# Antibody Fv variants against a Paenibacillus GIY-YIG domain-containing protein

Target, a GIY-YIG domain-containing protein from Paenibacillus: MEKSKRKELAYNYAHSHRPMGVYRIVNTRNDKAFVGSSLNLDGVWNKHKFMLDIGNHDNKALQADWKEYGEKAFVFEILEQIKPEEDFVAEVSELAKYRKLLPDMENKWLEQLSPYGDRGYLKKK

Starting Fv: VH: EVTLKESGPALVKPTQTLTLTCTFSGFSLYTGVMDVGWIRQPPGKALEWLANIDHLDQKYYNPSLKNRLTISKDTSKNQVVLTMTNMDPVDTATYYCARVHVGRFAVWGQGTMVTVSS VL: DIQMTQSPSSLSASVGDRVTITCLASEDISYALAWYQQKPGKAPKLLIYAADNLQSGVPSRFSGSGSGTDYTLTISSLQPEDFATYYCQQYDSSSTTFGGGTKVEIK

Backbone model:
Amino acid sequence: MEKSKRKELAYNYAHSHRPMGVYRIVNTRNDKAFVGSSLNLDGVWNKHKFMLDIGNHDNKALQADWKEYGEKAFVFEILEQIKPEEDFVAEVSELAKYRKLLPDMENKWLEQLSPYGDRGYLKKK
Amino acid sequence: EVTLKESGPALVKPTQTLTLTCTFSGFSLYTGVMDVGWIRQPPGKALEWLANIDHLDQKYYNPSLKNRLTISKDTSKNQVVLTMTNMDPVDTATYYCARVHVGRFAVWGQGTMVTVSS
Amino acid sequence: DIQMTQSPSSLSASVGDRVTITCLASEDISYALAWYQQKPGKAPKLLIYAADNLQSGVPSRFSGSGSGTDYTLTISSLQPEDFATYYCQQYDSSSTTFGGGTKVEIK
Repeated sequence: MEKSKRKELAYNYAHSHRPMGVYRIVNTRNDKAFVGSSLNLDGVWNKHKFMLDIGNHDNKALQADWKEYGEKAFVFEILEQIKPEEDFVAEVSELAKYRKLLPDMENKWLEQLSPYGDRGYLKKK
Repeated sequence: EVTLKESGPALVKPTQTLTLTCTFSGFSLYTGVMDVGWIRQPPGKALEWLANIDHLDQKYYNPSLKNRLTISKDTSKNQVVLTMTNMDPVDTATYYCARVHVGRFAVWGQGTMVTVSS
Repeated sequence: DIQMTQSPSSLSASVGDRVTITCLASEDISYALAWYQQKPGKAPKLLIYAADNLQSGVPSRFSGSGSGTDYTLTISSLQPEDFATYYCQQYDSSSTTFGGGTKVEIK
């Protein structure tokens, strides 16, 4: 890919509409959940699947169950999202605003879902 | 624990619109996810799914009844509402609401019997 | 839509019997299958989800198995309180469907 093409793709990505928010990955075979947040909900599931498929995912418990049950056992579900308005400009200062909102949104869902121990793949802090 | 209770008329005349309300109460680790389904059962017959509404306000309807059904949430009242138009005697059934968890109906209301008759 | 064919439609059994109920899906539903118990005049109660996971509070004599299109509910030793109608449900698609039910009666 030429450098000018890569710059064009980066520009289009920064100026496109992107859903942001909190999601969960649920193992439908045992109900265990992983909860996370992302500035790009459209891409975060594919990133998880790629890391799990190559055996290099940071969450060891999720990686082990992925290997045991396979991809079809898992469901990706948006819990809550922020949609920028259509006239949103993806400047650094605007993204920083949304980046600051995500931790609080994620913590709300962590408290409600408690995806720890036999209920999920996360560890309590 | 989460409990659900159906409310609405016991008797409806043919062609009228049925409105049913599902009200939630109780405390549960799942209270932040208000996915709800409606299921009916004619006397002596099998369960029939009607509609689901998820926590993002996405709506799903039984394709054979989709033109007659509307599901909505009133979060301020902690309620889900189902309407069904053009009622007919064959729609006589017990109507249940249930909490949906990853596609299955984990907690059911007690049901409300609706008779459609002149 | 995914059709669920449940069999038998009814059966008679004695306390202590091993009972087996089957559901066949018209296409692969990838373990997205639940079993419900319903007693007369009562709401259904979830017994099993994801084909083989026992719901909390359900006695261990209930078990589920199967894959693809073919799923089974087993009651290893039938008890007096198990006489009821049983339903399967596929939830692989957003258009979920139930089986026709199996009535388990005392012999």

Binder residues are marked HC (heavy chain) or LC (light chain) and numbered sequentially along each chain.

The site spans strands, helices and loops. HC His55 and HC Leu56 cover target strand residues Glu77 to Leu79, while HC Val33 meets target Trp109 on a helix. The light chain gathers around target Arg29, which forms a salt bridge with LC Asp52. Nearby, target Asp31 pairs with HC Arg104.

All structures and outcomes here come from a structural model, so they are plausible predictions that no measurement has checked. Each design is compared with the parent sequence, meaning the best one so far.

## LC Tyr31Ser

LC Tyr31, in CDR-L1, lies against target Arg29. With serine here, predicted affinity is lower and the parent sequence stays. The model cannot place the variant reliably, but serine probably lacks the broad surface that a ring offers to arginine.

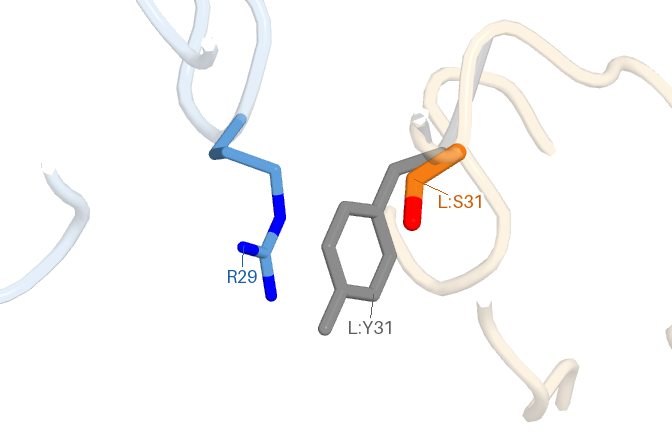
LC Tyr31Ser overlaid on the parent's pose, with the old side chain gray, the new one orange and target Arg29 blue. Only one of the repeated predictions is pictured each time, with dashes for its possible hydrogen bonds; the text counts only contacts that most of the models share.

## LC Ala50Tyr

LC Ala50, in CDR-L2, also touches target Arg29. The tyrosine design scores below the parent sequence and yields no dependable pose. There may be room for only a small side chain on this flank of the arginine.

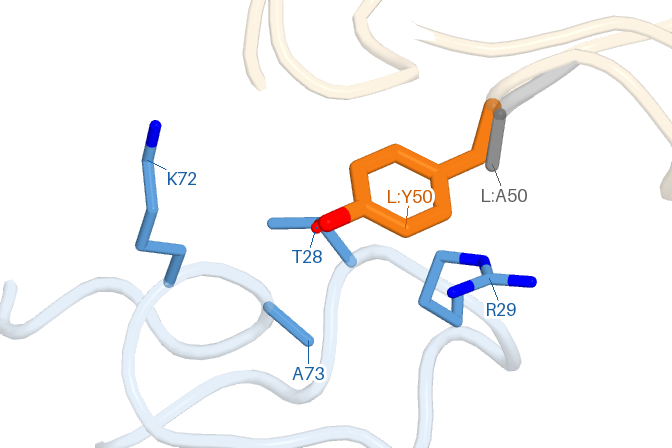
LC Ala50Tyr overlaid on the parent's pose, with target Thr28, Arg29, Lys72 and Ala73.

## HC His101Gln

HC His101, in CDR-H3, only grazes target Arg24 and Asp31. The glutamine variant is predicted to bind more weakly and is dropped. Its placement is uncertain, and the histidine's faint contacts do not explain the loss.

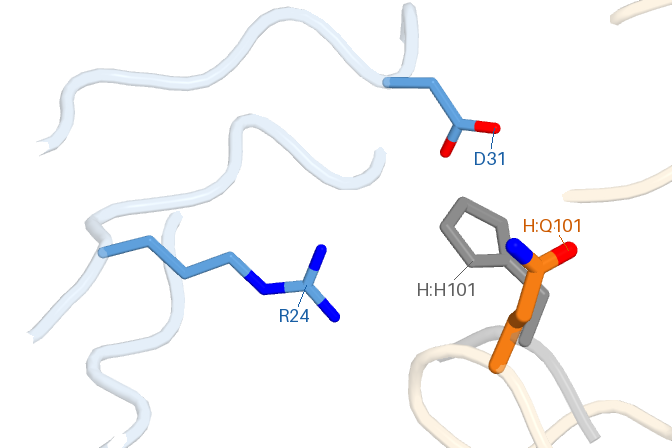
HC His101Gln beside target Arg24 and Asp31.

## HC Gly32Tyr

HC Gly32, in CDR-H1, brushes target Trp109 and Gln112. Tyrosine scores about level with the parent sequence, so glycine stays. The ring makes the same marginal contacts, suggesting that its bulk adds little useful packing.

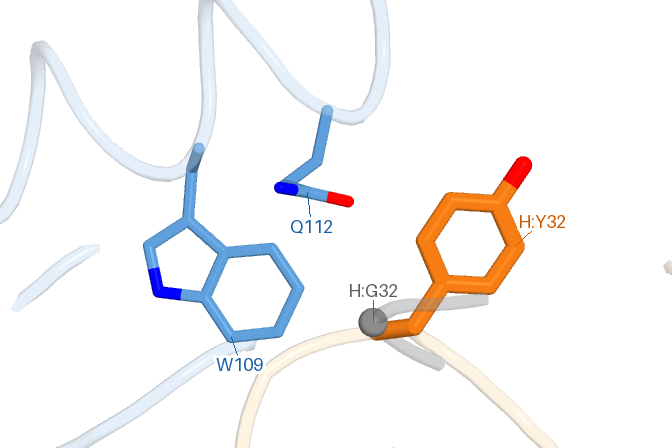
HC Gly32Tyr near target Trp109 and Gln112.

## LC Tyr49Asn

The framework residue LC Tyr49 rests against target Asp31. Asparagine comes out behind in the prediction and is not kept. No clear binding geometry emerges, though the shorter amide plausibly cannot cover the surface that the ring does.

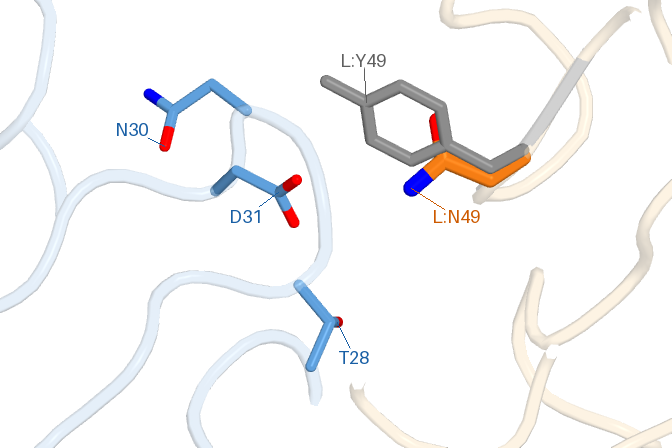
LC Tyr49Asn overlaid on the parent's pose, with target Thr28, Asn30 and Asp31.

## HC Met34Ile

HC Met34, in CDR-H1, has no consistent contact with the target. Predicted affinity is essentially unchanged with isoleucine, and methionine remains. Isoleucine does not engage the target either, which likely explains the tolerance.

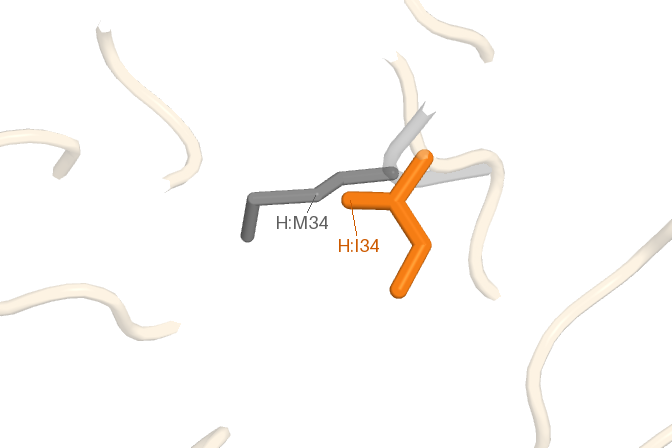
HC Met34Ile, with no target residue near enough to draw.

## HC Arg104Lys

HC Arg104, in CDR-H3, forms a salt bridge with target Asp31. The lysine design is predicted to bind more tightly and becomes the parent sequence.

Lysine keeps the bridge. Elsewhere, LC Tyr49 now touches target Asn30 and hydrogen-bonds to its backbone, and HC Asp35 is no longer close to the like-charged target Glu77. The gain may come from these adjustments rather than from any general advantage of lysine.

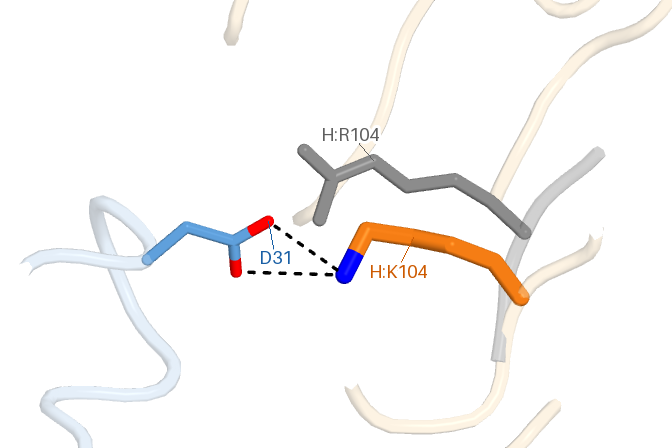
HC Arg104Lys with target Asp31.

## HC Leu56Phe

HC Leu56, in CDR-H2, makes a hydrophobic contact with target Ile78. With phenylalanine, predicted affinity is far lower, so leucine stays. The model finds no convincing pose. A larger, rigid ring may fit poorly against the strand.

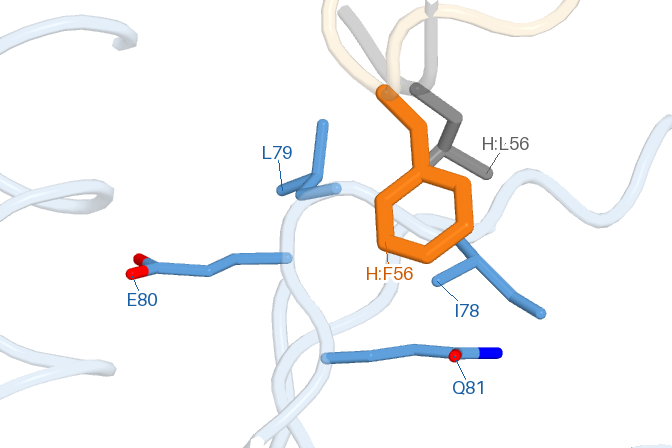
HC Leu56Phe alongside target Ile78, Leu79, Glu80 and Gln81.

## HC Val102Ile

HC Val102, in CDR-H3, sits against target Val26. Isoleucine is predicted to stabilize the complex and is carried forward.

It keeps that contact and also reaches target Asp31, so the extra carbon probably fills space over the strands. This apparently outweighs losing the LC Tyr49 hydrogen bond and bringing HC Asp35 back near target Glu77.

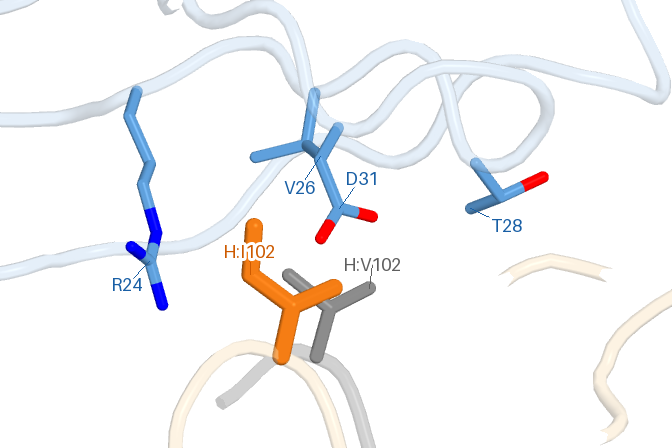
HC Val102Ile among target Arg24, Val26, Thr28 and Asp31.

## HC Arg99Ser + LC Tyr49Val + LC Asn53Arg

HC Arg99, in CDR-H3, has no lasting target contact. LC Tyr49 lies against target Asp31, and LC Asn53, in CDR-L2, hydrogen-bonds to the backbone of target Arg29. The combined design scores far below the parent sequence and is discarded.

It has no trustworthy pose. Losing the ring, as in LC Tyr49Asn, or adding positive charge beside target Arg29 could contribute, but the three effects cannot be separated.

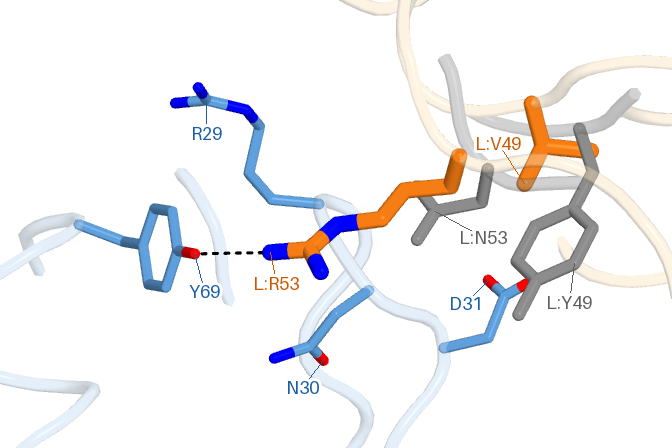
LC Tyr49Val + LC Asn53Arg with target Arg29, Asn30, Asp31 and Tyr69.

## HC Val33Pro

HC Val33, in CDR-H1, leans on target Trp109. Proline comes out ahead in the prediction and enters the parent sequence.

Its ring touches both target Trp109 and Leu79. HC Tyr30 gains a backbone-to-backbone hydrogen bond with target Gln112 and settles against target Ser114 and Arg119. Meanwhile, HC Phe27 leaves target Gln112 and HC Ile102 leaves target Asp31. Proline restricts the backbone, and may favor a loop shape that suits this surface.

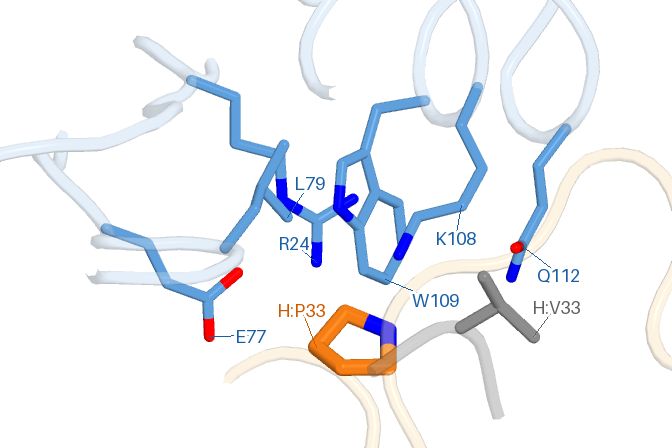
HC Val33Pro with nearby target residues, including Leu79, Trp109 and Gln112.

## HC Tyr30Ala

HC Tyr30, in CDR-H1, now contacts target Gln112, Ser114 and Arg119. Replacing it with alanine is predicted to destabilize the complex, so tyrosine stays.

Alanine holds no persistent contact, and the pose shifts. HC Pro33 loses target Leu79, and HC His101 loses a hydrogen bond to target Asp31, although HC Ile102 touches that aspartate again. The ring appears to anchor this edge of the interface.

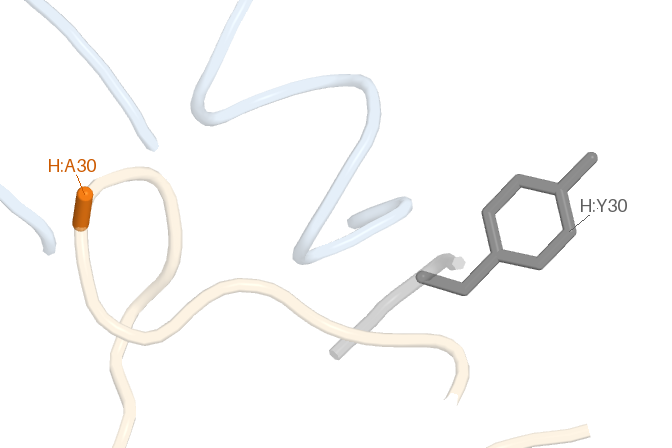
HC Tyr30Ala, with the parent overlaid on the variant's pose and no target residue near enough to draw.

## HC Tyr30Glu + HC Thr31Ser + LC Ala50Asp

HC Tyr30 contacts target Gln112, Ser114 and Arg119, while the backbone of HC Thr31 hydrogen-bonds to target Gln112. LC Ala50 touches target Arg29. This design is predicted to bind far more weakly and is set aside.

Its pose is unresolved. Both new acids replace residues that touch target arginines, so packing may matter more here than opposite charge, though no single replacement can be blamed.

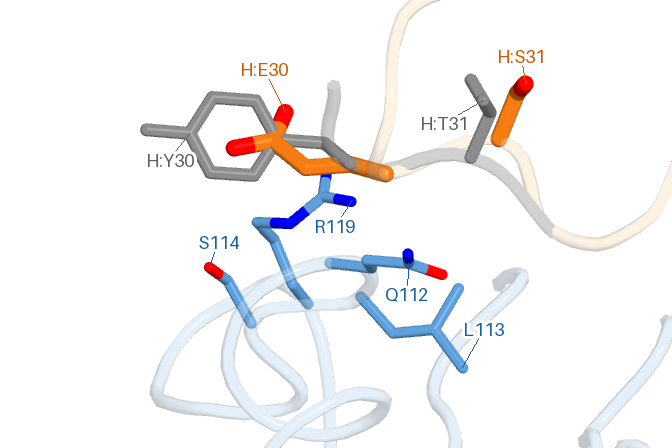
HC Tyr30Glu + HC Thr31Ser with target Gln112, Leu113, Ser114 and Arg119.

## HC Thr31Ile + HC Lys104Arg + LC Ser30Tyr

HC Thr31 bonds through its backbone to target Gln112. In the current parent sequence, HC Lys104 only skims target Asp31, and LC Ser30, in CDR-L1, scarcely reaches target Lys72. With all three replacements, predicted affinity is higher and they are kept.

LC Tyr30 lies against target Lys72 and Ala73 and hydrogen-bonds to the backbone of target Tyr69. HC Arg104, the starting residue, restores the salt bridge to target Asp31. HC Ile31 loses the hydrogen bond and just grazes target Leu113. The added helix contact and the restored bridge are plausible contributors, but neither is isolated.

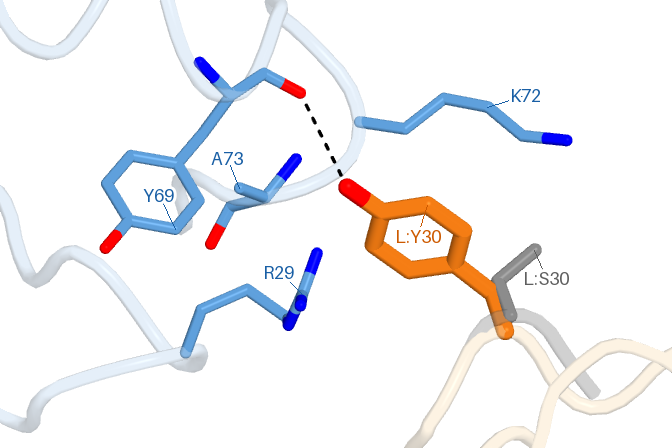
LC Ser30Tyr with target Arg29, Tyr69, Lys72 and Ala73.

## HC Thr31Ile + HC Val33Pro + HC Val102Ile + LC Ser30Tyr

These net replacements give the best design of the series. It scores far above the start, and its interface is modelled with confidence.

Final Fv: VH: EVTLKESGPALVKPTQTLTLTCTFSGFSLYIGPMDVGWIRQPPGKALEWLANIDHLDQKYYNPSLKNRLTISKDTSKNQVVLTMTNMDPVDTATYYCARVHIGRFAVWGQGTMVTVSS VL: DIQMTQSPSSLSASVGDRVTITCLASEDIYYALAWYQQKPGKAPKLLIYAADNLQSGVPSRFSGSGSGTDYTLTISSLQPEDFATYYCQQYDSSSTTFGGGTKVEIK

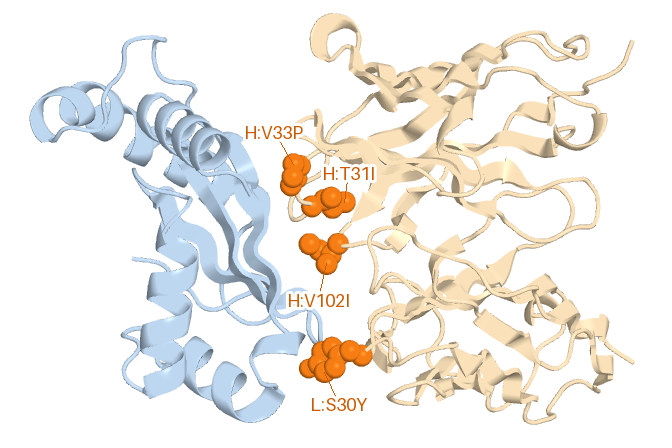
The whole final complex, with the target pale blue, the binder pale orange and side chains that differ from the start as orange spheres.

## What the predictions favor

Around target Arg29, the predictions favor an aromatic LC Tyr31 and a small LC Ala50. At target Asp31, they favor LC Tyr49, HC His101 and a positive charge at HC 104, where the choice of lysine or arginine may depend on context.

Along the strands, branched aliphatic side chains fit: HC Leu56 on target Ile78, next to the unvaried HC His55, and isoleucine at HC 102, although it is not among the final design's main contacts. Toward the helices, rings are favored: HC Pro33 on target Leu79 and Trp109, HC Tyr30 by target Gln112, Ser114 and Arg119, and possibly LC Tyr30 on target Lys72 and Ala73.

The predictions argue against shrinking the contacting tyrosines, putting glutamine at HC 101, placing large rings at LC 50 or HC 56 and, more tentatively, trading packing for acidic residues beside the target's arginines.